# Mutations in a minibinder against a LytTR family domain

The binder covers a largely β-strand surface, with its adjoining loops, on a LytTR family DNA-binding domain-containing protein from Burkholderiales. This surface mixes aromatic and aliphatic side chains with charges of both signs.

Target sequence: MPAHLVIADRDQTHVVRCADIEWLEAADNYVNIHLPGRSLLMRRTLAALLKDLGPAMVRTHRGAAVALGAVVAVRARAKGDATVILRSGAEVPCSRQHRAALIQSLQS

Starting binder sequence: MKEITEEKNKEIKELIKKVLNEPEEEGATEEELMRAHFPLMRFLARYVGDEEYYEAYYAYANELAKEVIEKIRKR

Predicted structure:
């Protein structure tokens, strides 16, 4: 797992510590990377970025992933789905297909 | 959440259309479009309690965003 991501923006290159990534949201081939107090947009697929970041990040939804260290609670929803509550107060969707793996990862 | 009425469903789809089409009409870049897209999806995740309804809106919004991106690329 790399210690940093390098993200090109229009005006500058951002160097992001992977340990600072709180959670990710994705649509098409864009990922919005949530950091303490800010976010950065990166042109990548969620699958490819998760492969680079490794097991510290766990997918919760086809369009979302969380850093295990950022999770403070998992709130049940209907039909086996859940909401992941992060230390920052962010609420991230977790589909039933991903819930078991998330819980297992949190227990490790 | 027990149900989304047909009227509420229509209102949500119209909101999605407005949020995603308006930036392109104003000359936005793909990045600016995506900066509108993500807050919309976060709002819908919180607003729509039932995962099946949320997944339908997520799919609908993503398909519309692809169409809008194609328009932006052809400019």
């Amino acid at each position: 797992m790399p210690a940093h991501l390098v993200i090109a923006d229009r005006d500058q290159t951002h160097v992001v510590r992977c340990a600072d990534i709180e959670w990710l949201e994705a649509a098409d081939n864009y990922v919005n990377i949530h950091l303490p107090g800010r976010s950065l947009l990166m042109r990548r697929t969620l699958a490819a970025l998760l492969k680079d970041l490794g097991p510290a990040m766990v997918r919760t939804h086809r369009g979302a992933a969380v850093a295990l260290g950022a999770v403070v609670a998992v709130r049940a929803r209907a039909k086996g789905d859940a909401t992941v509550i992060l230390r920052s107060g962010a609420e991230v969707p977790c589909s039933r297909q991903h819930r078991a793996a998330l819980i297992q990862s949190l227990q490790s | 959440m027990k149900e989304i009425t047909e009227e509420k469903n229509k209102e949500i789809k119209e909101l999605i259309k407005k949020v995603l089409n308006e930036p392109e009409e104003e000359g936005a870049t793909e990045e600016e479009l995506m900066r509108a897209h993500f807050p919309l999806m976060r709002f819908l995740a919180r607003y729509v309690g039932d995962e099946e309804y949320y997944e339908a809106y997520y799919a609908y919004a993503n398909e519309l965003a692809k169409e809008v991106i194609e328009k932006i690329r052809k400019r």

The 75-residue binder meets the target mainly through helix 2, helix 3 and the loop between them. Every structure and effect described here comes from prediction, not measurement. Each round mutates the best design so far, called the parent sequence, and is compared with it.

## Round 1: Glu55Ala

Glu55Ala, in binder helix 3, is computed to give much weaker binding. The glutamate hydrogen-bonds to target His61 and forms a salt bridge with target Arg62. Alanine can do neither, and no reliable complex emerges, suggesting that these polar contacts help position the helix. The mutation is discarded.

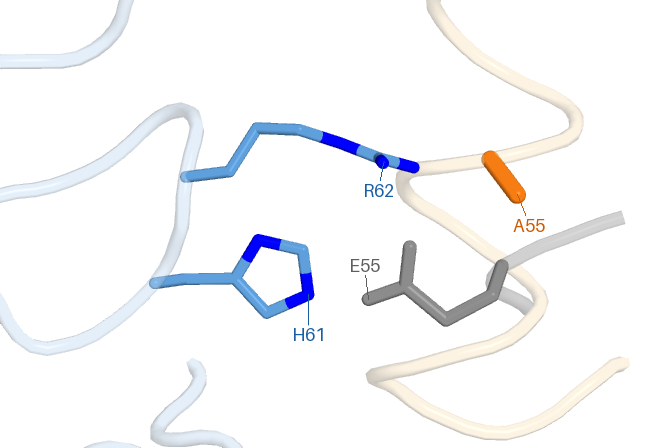
Glu55Ala near target His61 and Arg62, with the old side chain gray, the new one orange and target residues blue. Here and below, any dashes link polar atoms that lie close in one sampled model; only those that persist from model to model count as bonds in the text.

## Round 2: Asp50Lys

In silico, Asp50Lys should sharply lower affinity. The aspartate, in the binder's connecting loop, pairs with target Lys79. Reversing its charge plausibly turns attraction into repulsion, and the binder's placement becomes uncertain. Asp50 stays.

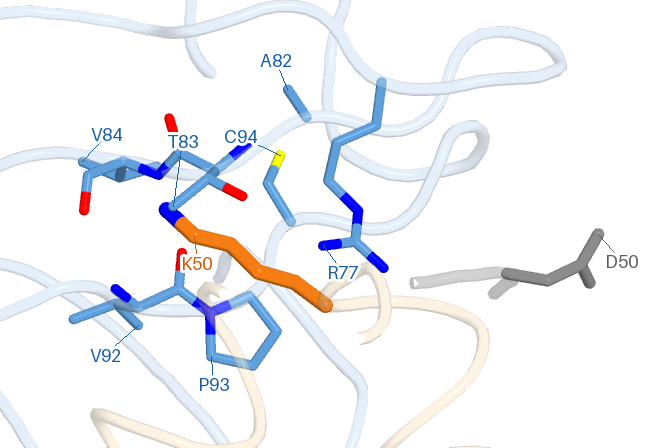
Asp50Lys overlaid on the parent pose, with target residues including Arg77, Thr83 and Pro93.

## Round 3: Asp50Gln, Glu52Trp, Glu55Asp, Arg73Glu

Compared with the parent sequence, Asp50Gln, Glu52Trp, Glu55Asp and Arg73Glu produce far looser predicted binding, without a dependable pose. The first two remove the carboxylates paired with target Lys79, and the third shortens the reach toward target Arg62. These changes may outweigh any relief of repulsion between binder Arg73 and target Arg43, but their effects cannot be separated. None is kept.

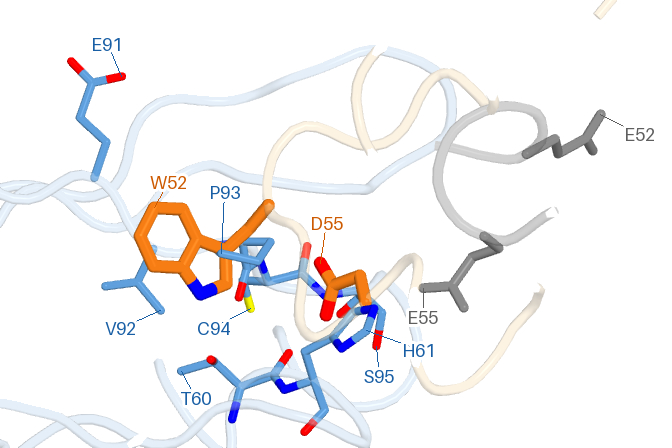
Glu52Trp and Glu55Asp overlaid on the parent pose, with target residues including His61, Pro93 and Ser95.

## Round 4: Glu30Tyr

Adding Glu30Tyr to the binder is expected to make binding much weaker. The helix 2 glutamate hydrogen-bonds to the target's Tyr30. A bulky, neutral ring may be unable to reproduce that geometry, and the model settles on no clear arrangement. The glutamate is retained.

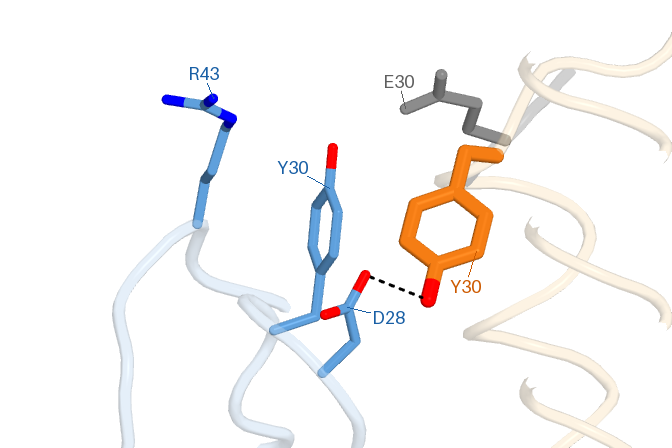
Glu30Tyr beside target Asp28, Tyr30 and Arg43.

## Round 5: Met34Glu, Phe38Leu, Glu51Val, Asn62Gln

According to the model, Met34Glu, Phe38Leu, Glu51Val and Asn62Gln likely diminish binding greatly, leaving no credible complex. Binder Met34 and Phe38 both rest on target Ala27, Tyr30 and Leu41, so charging one and shrinking the other could disrupt a shared hydrophobic patch. In helix 3, Glu51 lies against target Asp81 and Asn62 grazes target Ala27. No single cause is isolated, and the set is dropped.

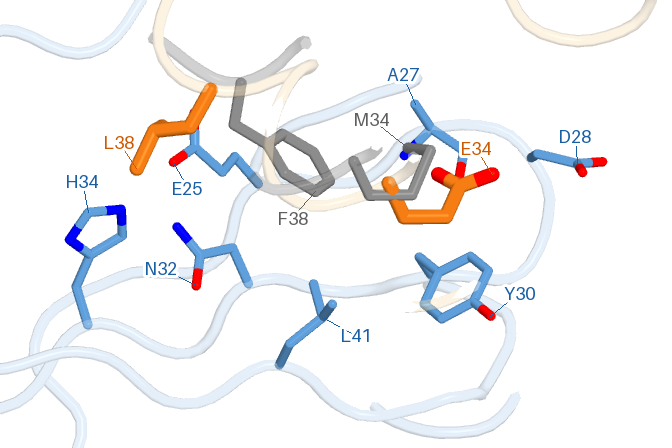
Phe38Leu and Met34Glu overlaid on the parent pose, with target residues including Ala27, Tyr30 and Leu41.

## Round 6: Ala45Trp

Judged against the parent sequence, Ala45Trp confers improved predicted binding. The helix 2 alanine only brushes target Arg77. Tryptophan packs against target Arg77 and Pro93, with a backbone hydrogen bond to Arg77, while binder Arg35 gains contact with target Leu41. The broad indole probably covers surface that a methyl group leaves exposed. This variant becomes the parent sequence.

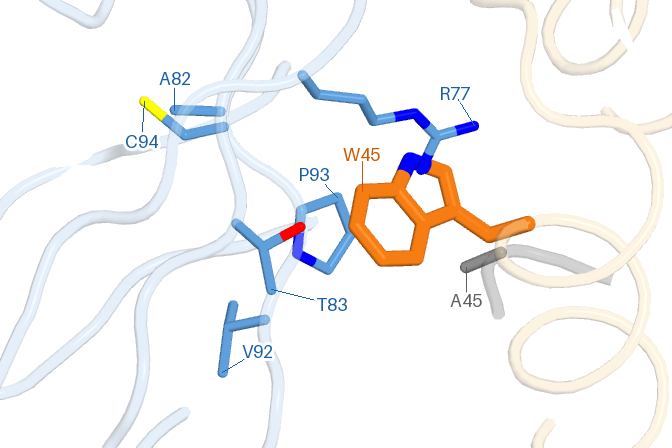
Ala45Trp with target residues including Arg77, Thr83 and Pro93.

## Round 7: Phe38Trp

The computed result for Phe38Trp is much weaker binding. Both rings contact target Glu25, Ala26, Ala27, Tyr30, Asn32 and Leu41, so the immediate partners do not explain the loss. Elsewhere, binder Arg35 and Arg42 lose packing, and binder Glu51 trades target His61 for Ser95 and Arg96. The larger ring may shift the whole binder. Phe38 stays.

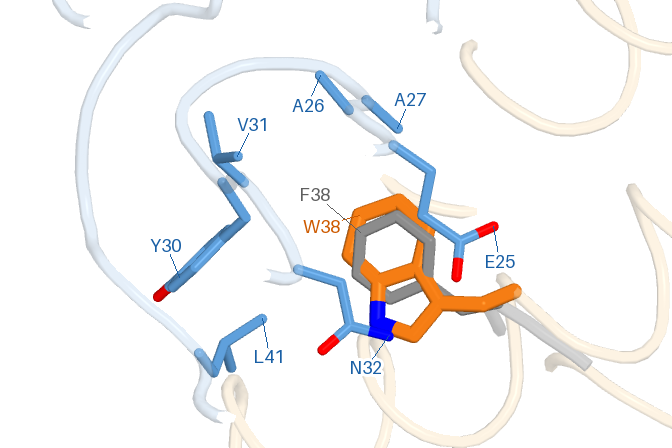
Phe38Trp among target residues including Glu25, Ala27, Tyr30 and Leu41.

## Round 8: Phe38Asn

In silico, Phe38Asn should lower affinity substantially, and no trustworthy pose is found. A small polar amide probably cannot replace the phenyl ring's broad packing across the target's strands. It is not adopted.

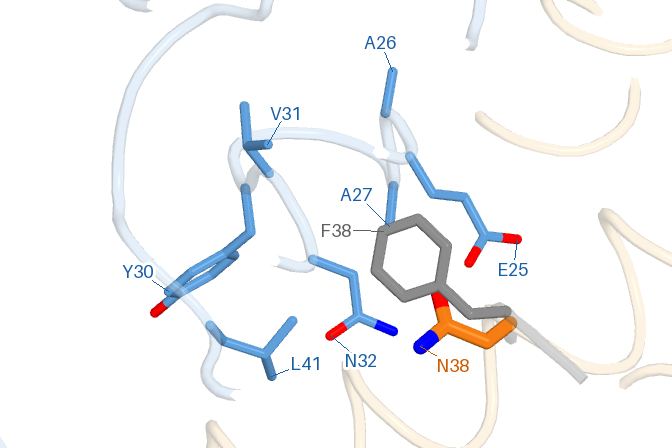
Phe38Asn with target residues including Ala26, Tyr30 and Asn32.

## Round 9: Phe38Tyr

Relative to the parent sequence, Phe38Tyr produces far looser modelled binding and an unresolved placement. The only addition is a hydroxyl, which may lack room or a hydrogen-bonding partner. With the other substitutions here, this suggests a site selective for both shape and low polarity. Phenylalanine remains.

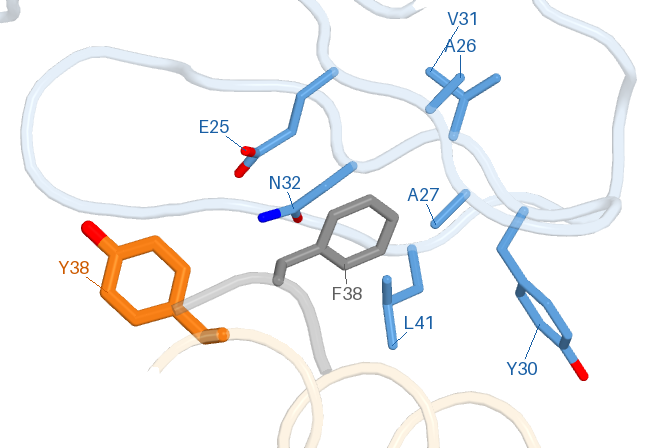
Phe38Tyr overlaid on the parent pose, with target residues including Glu25, Tyr30 and Asn32.

## Round 10: Glu55Asp

Adding Glu55Asp alone is predicted to make binding much weaker. Aspartate keeps the salt bridge to target Arg62 but loses the packing there and the hydrogen bond to target His61. Binder Trp45 also leaves target Arg77, and binder Glu30 loses its hydrogen bond to target Tyr30. In this background, the shorter side chain may pull the interface out of alignment. The parent sequence stands.

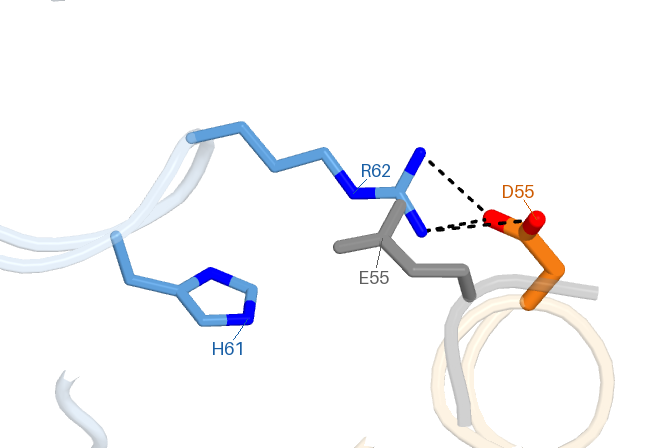
Glu55Asp beside target His61 and Arg62.

## Round 11: Arg46Pro, Glu51Arg, Tyr53Lys, Tyr58Phe

The model indicates that Arg46Pro, Glu51Arg, Tyr53Lys and Tyr58Phe likely diminish binding severely, with no convincing pose. Proline could distort helix 2 near target Glu91, arginine reverses the charge of a residue bonded to target His61, and phenylalanine lacks the hydroxyl to bond with the backbone of target Ala26. Binder Tyr53 has no lasting target contact. The contributions are inseparable, and all are discarded.

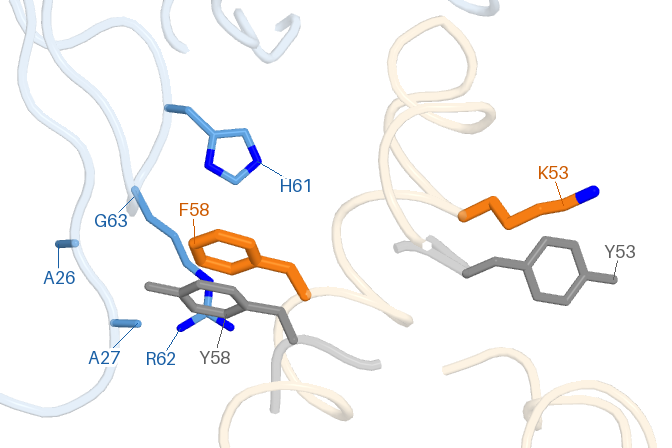
Tyr58Phe and Tyr53Lys overlaid on the parent pose, with target residues including Ala26, His61 and Arg62.

## Round 12: Tyr58Arg

Against the parent sequence, Tyr58Arg confers improved computed binding. This helix 3 position keeps its hydrogen bond to the backbone of target Ala26, while packing on target Arg62 gives way to a close approach of like charges. Arginine is a flexible donor well suited to backbone carbonyls, but the contacts alone do not account for the gain. Arg58 joins Trp45 in the parent sequence.

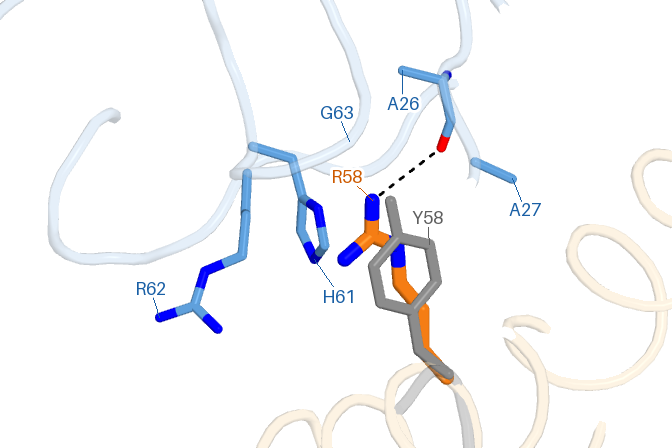
Tyr58Arg with target residues including Ala26, His61 and Arg62.

## Round 13: Glu31Asp

Binding computed for Glu31Asp is essentially unaltered. Either acid at this helix 2 position rests against target Leu41, so length appears to matter little. The mutation is not carried forward.

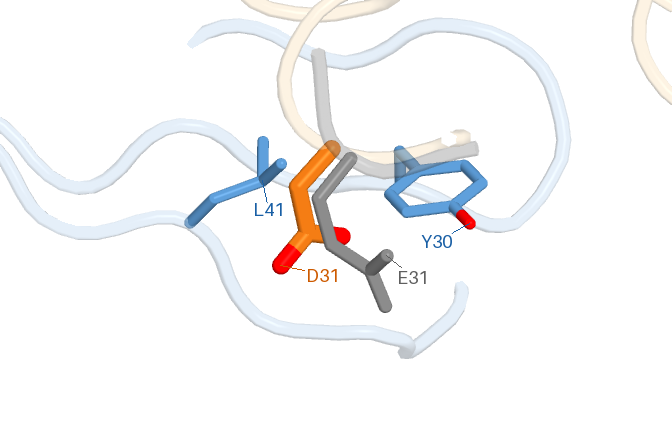
Glu31Asp near target Tyr30 and Leu41.

## Round 14: Gly49Glu, Glu55Asp, Asn62Gly, Glu67Lys

In silico, Gly49Glu, Glu55Asp, Asn62Gly and Glu67Lys should lower affinity markedly. Binder position 49 keeps its backbone hydrogen bond to target Arg77, and position 67 has no steady partner. Asp55 bonds to target His61 but misses the salt bridge to Arg62. Glycine may loosen helix 3, where binder Lys66 loses contact with target Asp28. Although binder Trp45 gains a hydrogen bond to target Thr83, the set is dropped, with no single cause established.

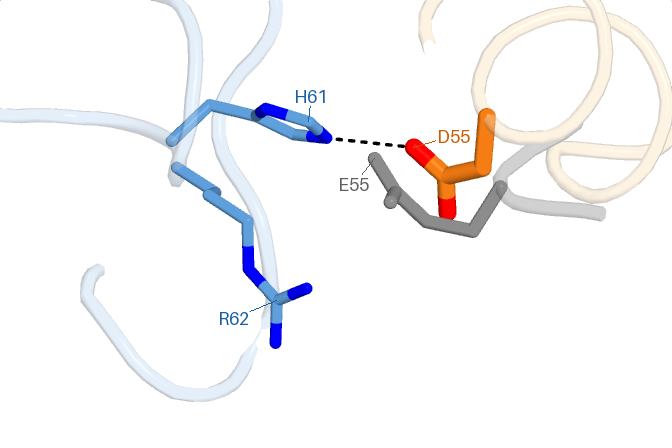
Glu55Asp, one of this round's mutations, with target His61 and Arg62.

## Round 15: Ala59Asp

Compared with the parent sequence, Ala59Asp produces roughly equivalent predicted binding. The helix 3 alanine has no stable contact, whereas aspartate forms a salt bridge with target Arg62. Binder Tyr54 meanwhile loses its packing on target His61, which may offset the gain. The parent sequence is unchanged.

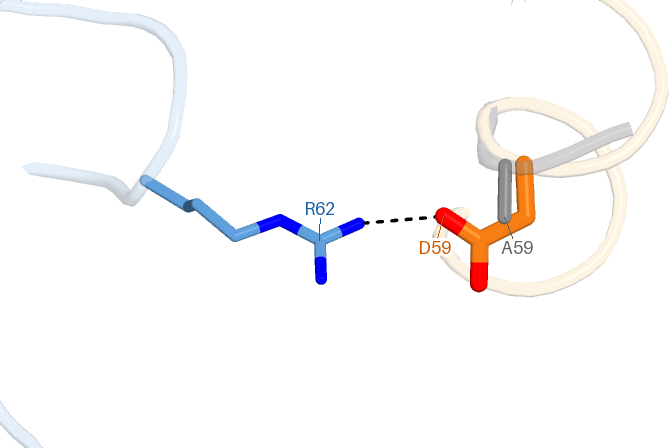
Ala59Asp beside target Arg62.

## Round 16: Glu31Asp, Gly49Pro, Glu55Asp, Ala59Asp

Adding Glu31Asp, Gly49Pro, Glu55Asp and Ala59Asp is expected to make binding tighter. Binder Asp55 now holds both target His61 and Arg62, and Asp59 also pairs with Arg62. Asp31 stays on target Leu41, though near the like-charged target Asp9. Pro49 gives up the backbone hydrogen bond to target Arg77 but may stiffen the loop. Binder Trp45 gains target Asp81 and Thr83, and binder Met1 reaches target Ala78.

Tested singly in earlier rounds, the aspartates are neutral or unfavorable, and proline is never tested alone, so the gain belongs to the combination. All four enter the parent sequence.

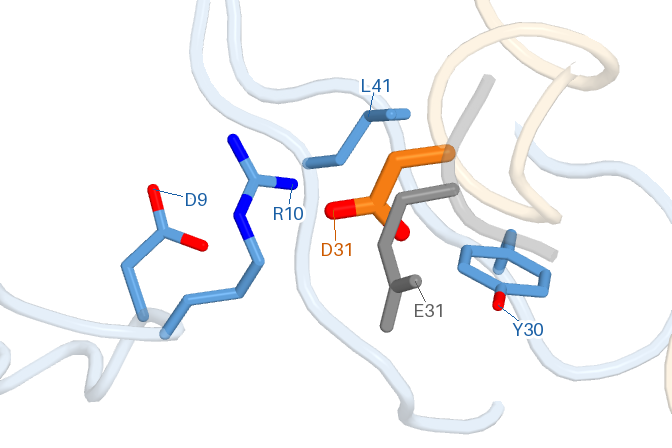
Glu31Asp, one of this round's mutations, with target Asp9, Arg10, Tyr30 and Leu41.

## Round 17: Tyr54Trp

By the model's account, Tyr54Trp likely has little effect on binding. Either ring packs from helix 3 onto target His61 and Pro93, suggesting room for a larger aromatic group. The binder loses Met1's contact with target Ala78 and Asp55's salt bridge with target Arg62, at no evident net cost. Tyr54 stays.

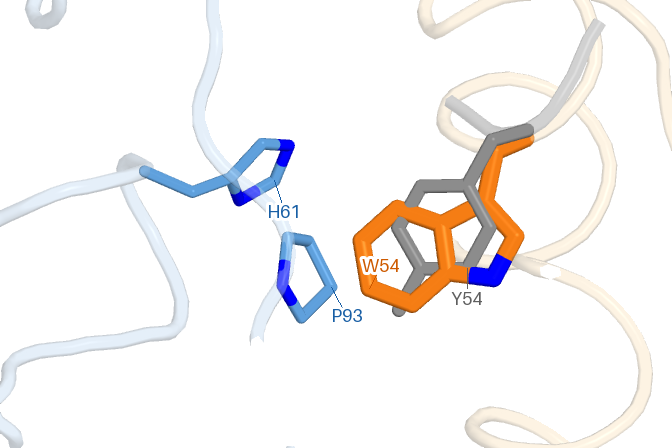
Tyr54Trp against target His61 and Pro93.

## Round 18: Trp45Ala, Glu51Tyr, Asp55Glu, Arg58Phe

Judged against the parent sequence, Trp45Ala, Glu51Tyr, Asp55Glu and Arg58Phe confer diminished predicted binding. Binder Tyr51 takes over much of the tryptophan's site at target Arg77, Thr83 and Pro93, but abandons the glutamate's salt bridge with target Arg96. Glu55 retains target His61 and Arg62, while Phe58 packs nearby without bonding to target Ala26. The substitute ring seems to compensate only partly for these losses, and the set is not kept.

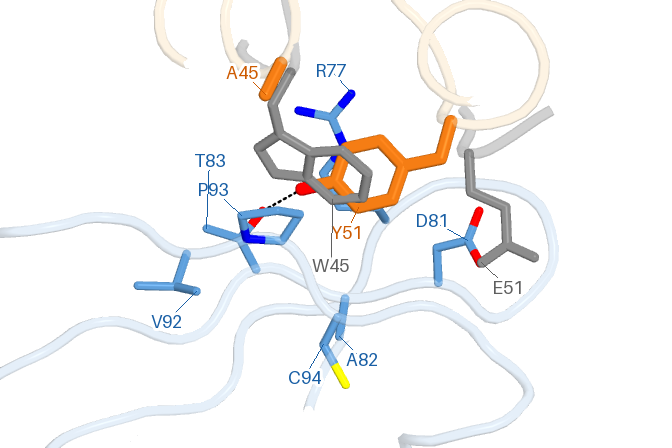
Glu51Tyr and Trp45Ala with target residues including Arg77, Asp81, Thr83 and Pro93.

## Round 19: Asp50Ala, Glu51Lys, Asp55Leu, Arg58Phe

Asp50Ala, Glu51Lys, Asp55Leu and Arg58Phe are computed to give far weaker binding, with no well-defined complex. Together they remove the acids paired with target Lys79, Arg96 and Arg62, and the donor to target Ala26. Loss of charge complementarity is a plausible cause, although no mutation is isolated. The parent sequence stands.

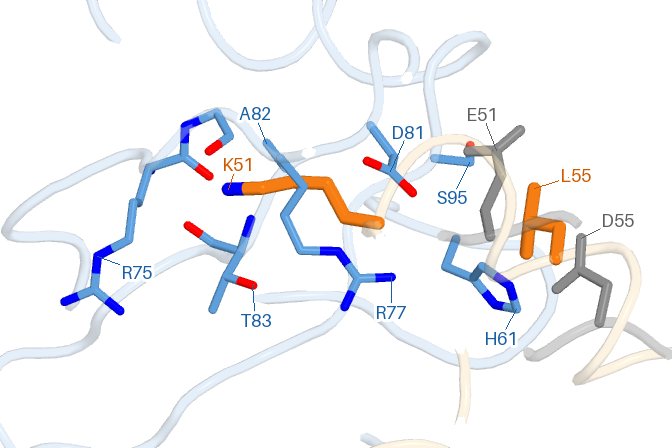
Glu51Lys and Asp55Leu overlaid on the parent pose, with target residues including His61, Asp81 and Ser95.

## Final design and target preferences

The best design is that of round 16, carrying Glu31Asp, Ala45Trp, Gly49Pro, Glu55Asp, Tyr58Arg and Ala59Asp. It has a confidently modelled interface and is predicted to bind far better than the start.

Final binder sequence: MKEITEEKNKEIKELIKKVLNEPEEEGATEDELMRAHFPLMRFLWRYVPDEEYYDAYRDYANELAKEVIEKIRKR

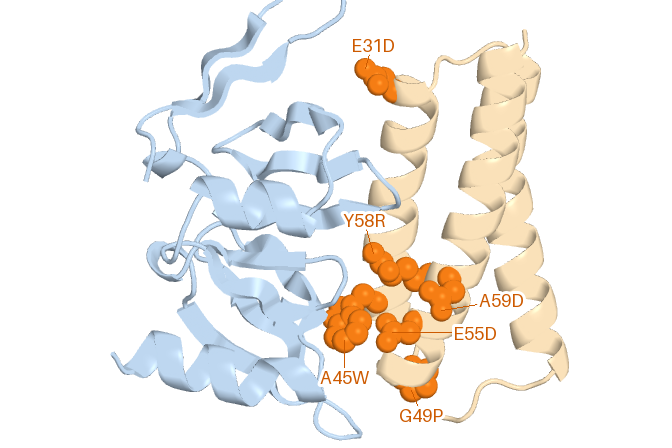
The final complex, with the target pale blue, the binder pale orange and side chains that differ from the start as orange spheres.

The predictions favor two packing anchors on binder helix 2: phenylalanine at 38, beside Met34 on the target's Tyr30 and Leu41 patch, and tryptophan at 45, against target Arg77 and Pro93. On helix 3, they favor arginine over tyrosine at 58, bonded to the backbone of target Ala26, and accept tyrosine or tryptophan at 54.

They also favor acids at binder position 30, facing target Tyr30, at 50, facing target Lys79, and at 55, facing target His61 and Arg62. Glutamate and aspartate perform alike at 31, whereas aspartate at 55 is favored only within the round 16 combination. Binder Glu51, Glu52 and Asp59 add salt bridges to target Arg96 or Arg62, though no round shows an individual benefit. The changes to avoid, on these predictions, are replacing Phe38 even with a similar ring, placing tyrosine at 30, and neutralizing or reversing the acids that face the target's basic loops.